Client: My target is a reverse transcriptase RNase H-like domain-containing protein from Austropuccinia psidii MF-1, possibly a single domain: MTDFKLPFKLYIDASGDGLGAALHQVQTLNDKPVEGPICFISRQIKPAESRHGASQMECLCLFWASGRLNYFLEGCVFKVITDCTTVKSLSNMKRPNRHILKWKIAIQEYRGNMTIVHKDGNIH

The starting nanobody is: QVQLQESGGGLVQAGGSLRLSCAASGRIFNIIYAGWYRQAPGKERELVATILADGSTNYADSVRGRFTIARDNAKNTVYLQMNSLNPEDTAVYYCNADIRERGELFGYEYWGQGTQVTVSS

Predicted complex (target, then binder):
Amino acid sequence: MTDFKLPFKLYIDASGDGLGAALHQVQTLNDKPVEGPICFISRQIKPAESRHGASQMECLCLFWASGRLNYFLEGCVFKVITDCTTVKSLSNMKRPNRHILKWKIAIQEYRGNMTIVHKDGNIH
Amino acid sequence: QVQLQESGGGLVQAGGSLRLSCAASGRIFNIIYAGWYRQAPGKERELVATILADGSTNYADSVRGRFTIARDNAKNTVYLQMNSLNPEDTAVYYCNADIRERGELFGYEYWGQGTQVTVSS
């Protein structure tokens, strides 16, 4: 039985022509955090999506991954690991376009449980 | 800007108790997740205890039954009550919290600067 009170980590990456996400769960083993994989998902971007900048593509990735992995994430605390400052931009955007607004609305169900962490290239 | 400040560390004899506090300041909407970590010289930082917004807690096996994590949401403060201390508990203790600021959609991770706990035999 998965303990949904334990923290999840959702790694997202929107690069090249695709979206990717890896879901991990952290458990305590011998008094140390031990992180283990749960699943990996990926898809190619659609032609209509290729017009987004890197910031918007990372937000799209979060929207897509959280929807696909809702079974694990619903009602659970988790950290989103991203190498982009993008999600802060999404929070602060005052006049989002229709696509970005849709993504913001869809991920608001997680707002009480989601934390954004900027991935350091040298330290995780 | 949100900041975390630890206090309550110090020198105590084995068998004694200390209570650590971690006060969060700034435009805080809520603390999503908080925890205490510790690091002894020459060792890796290790998890001590965590607490969620709903009050759920988790503890490292080495401290279970001796340490209690608690939160006071009105004061935006997280506590670690440490009882039955032994010399192996000697370390710098760090507060870590995921905090959602007022007006923000999501939380962000914050760390304190640490407080020294020294347990003498």

How does it sit, numbering each chain sequentially?

Consultant: Structures and outcomes here are all computed, with nothing measured in a lab. In CDR3, Gly107 forms backbone hydrogen bonds with target strand residues Met114 and Ile116, while Phe106 nestles between that strand and nearby helices. The binder's Asp98 and Glu109 form salt bridges with target Lys79. CDR1 and CDR2 meet target Val77, and the framework reaches target Asp31.

Client: Does binding rise after p.Leu52Asn/p.Asp98His? Leu52 touches target Val77; Asp98 engages target Lys79 and Thr115.

Consultant: No, predicted binding falls. This candidate cannot be placed reliably, so contacts offer no explanation.

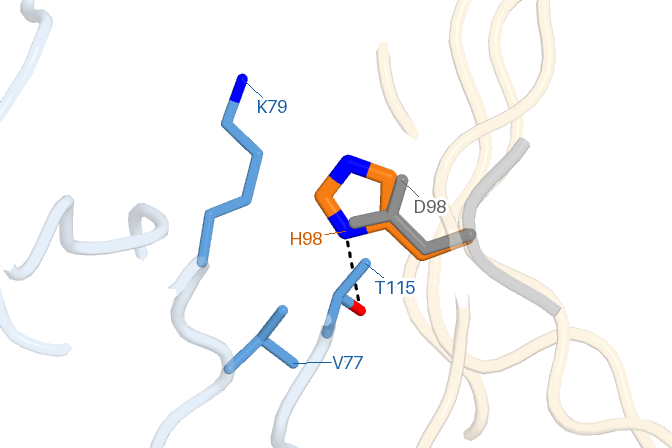
Binder p.Asp98His beside target Val77, Lys79 and Thr115, with the old side chain gray, the new orange and target residues blue. The close-ups each come from a single predicted structure, whose polar contacts are dashed; the description keeps to bonds found in a majority of the models.

Client: What is expected from p.Asp98Ser alone, replacing that same partner of target Lys79?

Consultant: Binding is likely much improved, and this becomes the baseline. Ser98 gives up the salt bridge but keeps a hydrogen bond to target Thr115, while binder Tyr33 gains contact with target Val77 and Thr115. A small polar residue may let the surfaces settle closer.

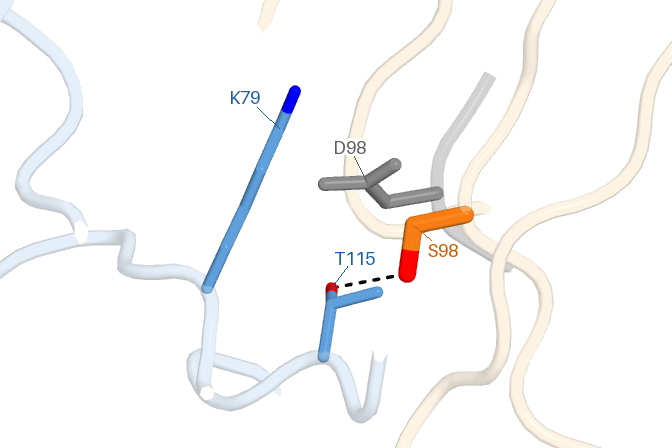
Binder p.Asp98Ser with target Lys79 and Thr115.

Client: Does binding get worse or better with p.Ala53Asn/p.Asn96Arg? Neither original residue consistently touches the target.

Consultant: Better, the prediction says, and both mutations join the baseline. In CDR2, Asn53 hydrogen-bonds to target Asn113 and the Gly112 backbone. In CDR3, Arg96 sits near the similarly charged target Lys79. The new bonds may outweigh that repulsion, but neither mutation can be credited separately.

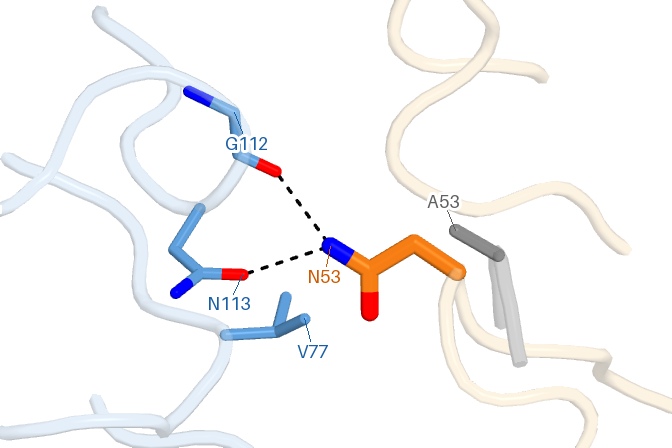
Binder p.Ala53Asn with target Val77, Gly112 and Asn113.

Client: Evaluate p.Tyr33Glu in CDR1, where the ring rests against target Val77, Lys79 and Thr115.

Consultant: Modelled affinity decreases. Glu33 only grazes target Pro7, Val77 and Lys79. Despite the nearby positive charge, an acid apparently cannot replace the ring's broad packing surface.

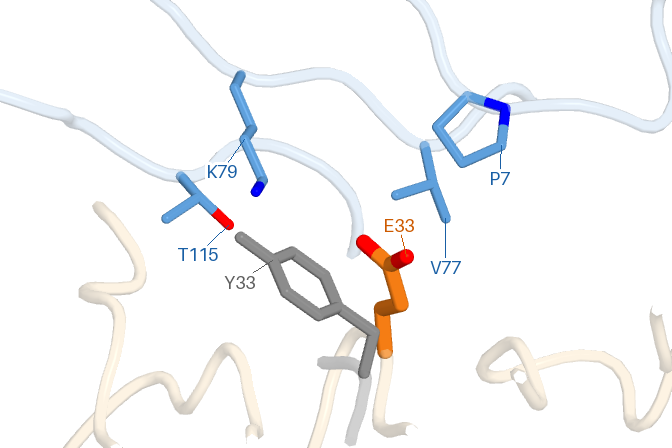
Binder p.Tyr33Glu with target Pro7, Val77, Lys79 and Thr115.

Client: True or false: p.Leu105Phe/p.Glu109Ala in CDR3 costs binding. Leu105 lies against target Leu90, Ser91, Lys104 and Gln108; Glu109 pairs with target Lys79 and touches Val117.

Consultant: True, a large loss is predicted, and no dependable arrangement emerges. Crowding by the ring and removal of the salt bridge are both plausible causes.

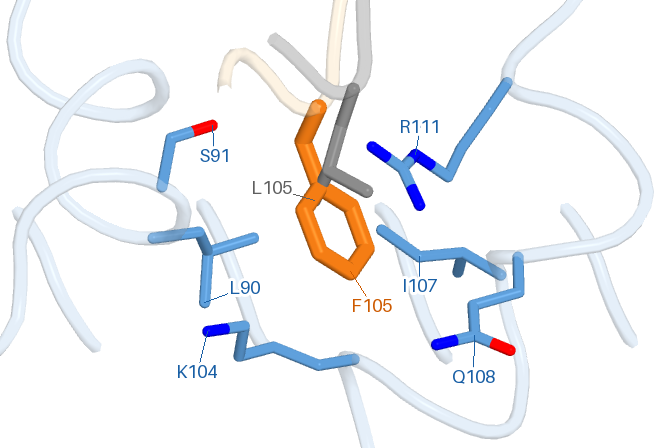
Binder p.Leu105Phe with target Leu90, Ser91, Lys104 and Gln108.

Client: Does binding rise with p.Glu104Leu/p.Phe106Tyr? Glu104 hydrogen-bonds to target Ser91; Phe106 sits among target Leu62, Lys88, Leu90, Ile107, Met114 and Ile116.

Consultant: No, it is expected to fall. Leu104 touches target Ser91 without the hydrogen bond. Tyr106 bonds to the backbone of target Val87 but loses Leu62 and Leu90. A hydroxyl may suit this greasy pocket poorly, though either mutation could be responsible.

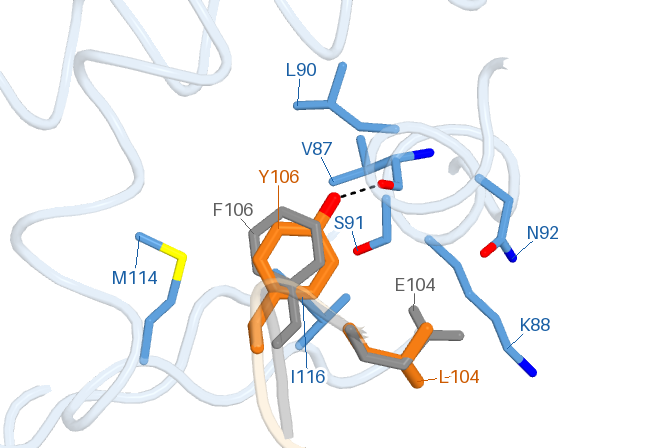
Binder p.Glu104Leu/p.Phe106Tyr with target Val87, Leu90, Ser91 and Ile116.

Client: Report the expected outcome of p.Leu52Phe/p.Phe106Tyr. In the baseline, Leu52 just brushes target Lys5, and Phe106 occupies that pocket.

Consultant: Binding is likely much impaired. Phe52 reaches target Pro7 and Val77, while Tyr106 makes the same trade as before. Suspicion falls on the shared tyrosine, although neither candidate isolates it.

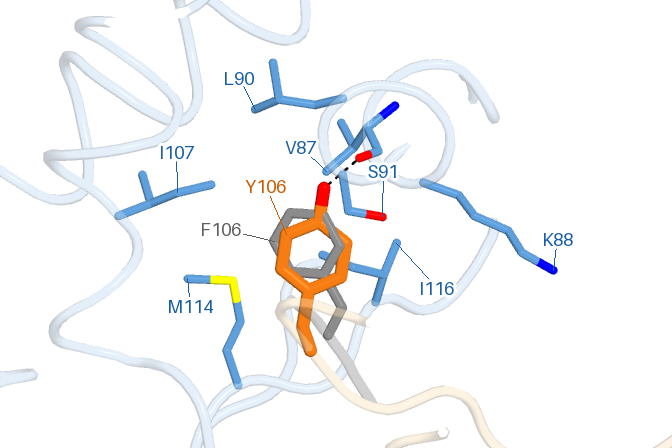
Binder p.Phe106Tyr with target Val87, Leu90, Ile107, Met114 and Ile116.

Client: Is binding worse or better with p.Ile32Met/p.Glu109Ile? Ile32, in CDR1, contacts target Val77, Gly112 and Asn113; Glu109 bridges to target Lys79.

Consultant: Far worse, by prediction. The binder's placement is uncertain, so I can only suspect the lost charge pair or the exchange of a branched side chain for a flexible one.

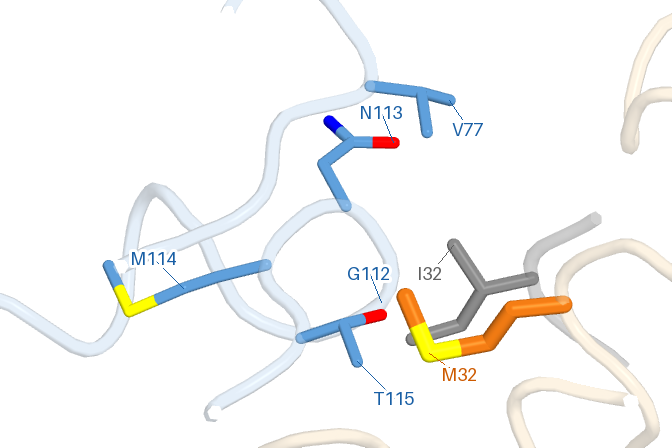
Binder p.Ile32Met with target Val77, Gly112 and Asn113.

Client: Evaluate p.Arg100Tyr. This CDR3 arginine leans on target Arg111, positive against positive.

Consultant: There is no discernible effect on computed affinity, so the baseline stays. Tyr100 hydrogen-bonds to target Arg111 and touches Gly112. Perhaps the cost of accommodating a bulky ring offsets the relief from repulsion.

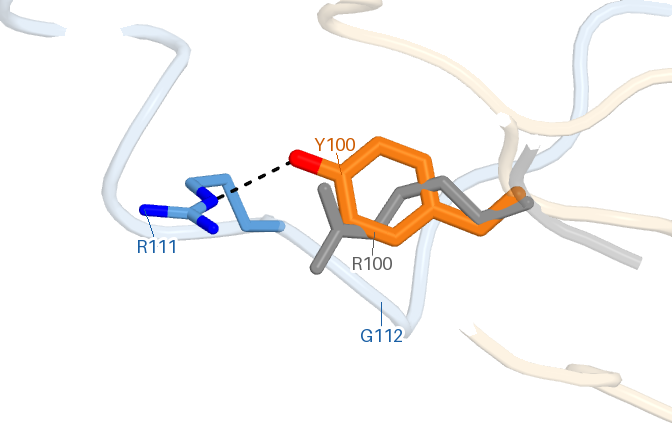
Binder p.Arg100Tyr with target Arg111 and Gly112.

Client: True or false: p.Arg100Leu, at that same contact with target Arg111, costs binding.

Consultant: False; it gains predicted binding and becomes the baseline. Leu100 rests against target Arg111, which now also meets binder Phe29 and Glu104. Leucine probably removes the repulsion while fitting the nonpolar stretch of the arginine side chain better than tyrosine does.

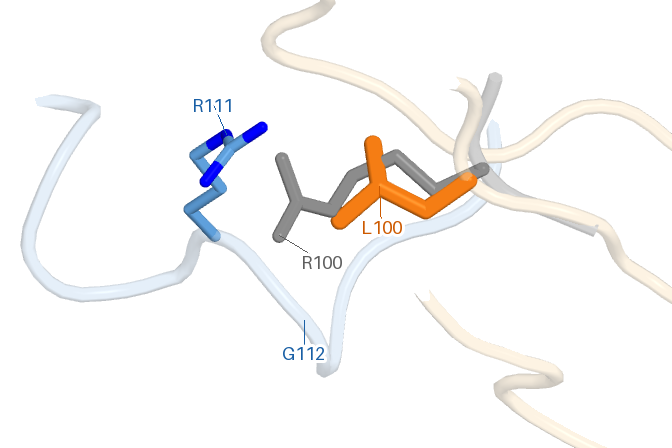
Binder p.Arg100Leu with target Arg111 and Gly112.

Client: Does binding rise after p.Glu109Ala alone? The glutamate still engages target Lys79 and Val117.

Consultant: No, modelled binding falls. Ala109 merely skims target Thr115, and binder Tyr33 loses target Val77. This salt bridge seems to matter, whereas the one from binder position 98 to the same lysine appears dispensable.

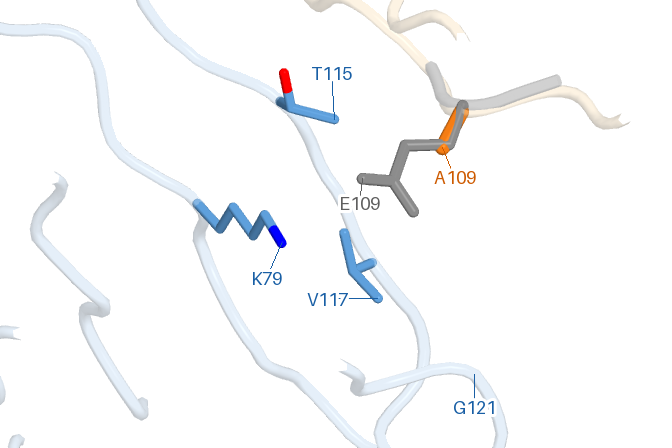
Binder p.Glu109Ala with target Lys79, Thr115 and Val117.

Client: What is expected of p.Gly107Trp? The glycine pairs backbone to backbone with target Met114 and Ile116.

Consultant: Binding is likely far below the baseline, with no trustworthy bound structure. Such close backbone pairing presumably leaves no room for a large side chain, and may need glycine's flexibility.

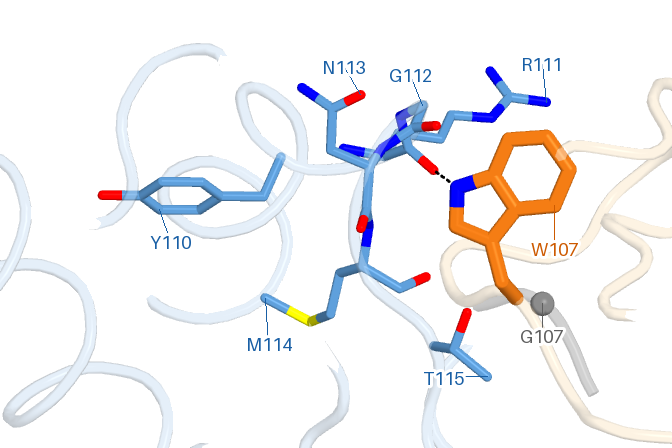
Binder p.Gly107Trp with target residues Tyr110 through Thr115.

Client: Does p.Leu100His/p.Phe106Trp make binding worse or better? Leu100 touches target Arg111, and Phe106 fills the hydrophobic pocket.

Consultant: Worse, according to the prediction. His100 keeps target Arg111 and bonds to the Gly112 backbone; Trp106 exchanges target Leu90 for Val87. Farther away, binder Tyr37 and Arg96 lose their hydrogen bonds to the backbone of target His124. Either mutation might be shifting the binder.

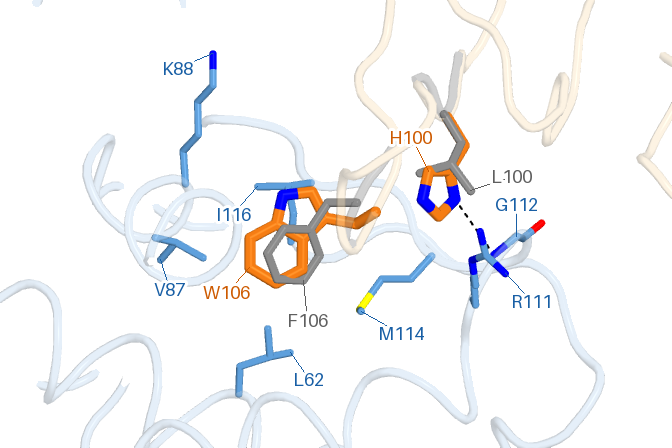
Binder p.Leu100His/p.Phe106Trp with target Leu62, Val87, Arg111, Gly112 and Ile116.

Client: Evaluate p.Tyr33Ser, which replaces the ring lying across target Val77, Lys79 and Thr115.

Consultant: Predicted affinity decreases. Ser33 makes no lasting contact, and several contacts elsewhere disappear. Together with the glutamate candidate, this suggests that the position needs the ring's reach more than a polar group.

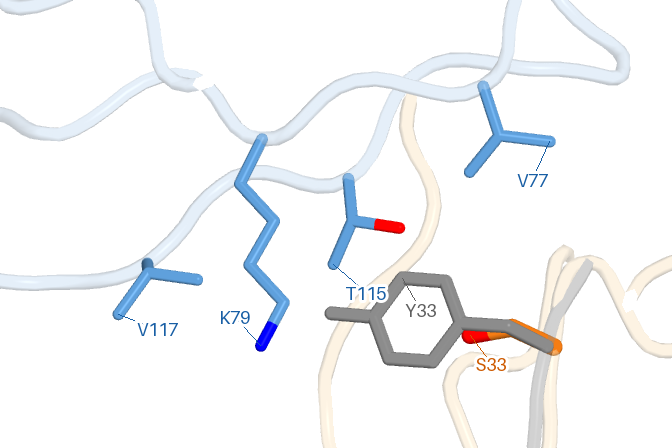
Binder p.Tyr33Ser with target Val77, Lys79, Thr115 and Val117.

Client: True or false: p.Arg96Phe/p.Ser98Pro costs binding. Arg96, near target Lys79, touches Ile123 and bonds to the His124 backbone; Ser98 bonds to target Thr115.

Consultant: True, the computed loss is large. Phe96 finds no steady partner, and Pro98 touches target Thr115 without a hydrogen bond. Binder Tyr33 also loses target Lys79 and Thr115. Neither new side chain can donate a hydrogen bond, and proline may distort CDR3, but their effects cannot be separated.

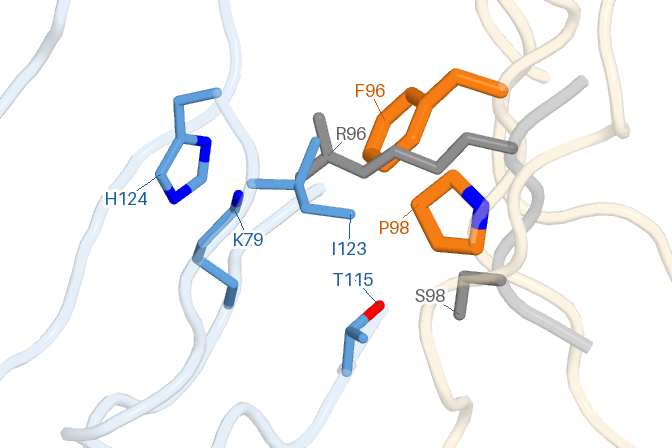
Binder p.Arg96Phe/p.Ser98Pro with target Lys79, Thr115, Ile123 and His124.

Client: Which design is best overall?

Consultant: The one carrying p.Ala53Asn/p.Asn96Arg/p.Asp98Ser/p.Arg100Leu, with a confidently modelled interface and far better predicted binding than the start: QVQLQESGGGLVQAGGSLRLSCAASGRIFNIIYAGWYRQAPGKERELVATILNDGSTNYADSVRGRFTIARDNAKNTVYLQMNSLNPEDTAVYYCRASILERGELFGYEYWGQGTQVTVSS

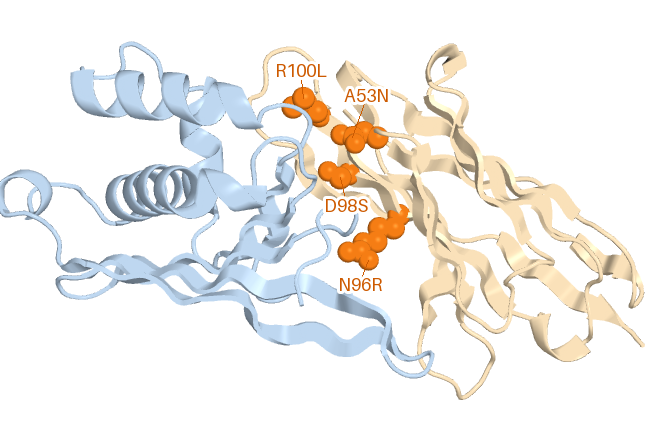
The final complex, with the target pale blue, the binder pale orange and side chains that differ from the start as orange spheres.

Client: What does this target want from a binder?

Consultant: The predictions favor a CDR3 that pairs with the target's strand through Gly107, with Leu105 against the helices, Phe106 in the hydrophobic pocket and acidic Glu109 facing target Lys79. On the binder, they also favor small, polar Ser98, aliphatic Leu100 and aromatic Tyr33. The hydrogen-bonding Asn53 and Arg96 are supported only as a pair.

They disfavor bulk at binder position 107, removing the ring at 33 and removing the acid at 109. Larger rings at 106 and proline at 98 also look unfavorable, though that evidence comes only from combined mutations.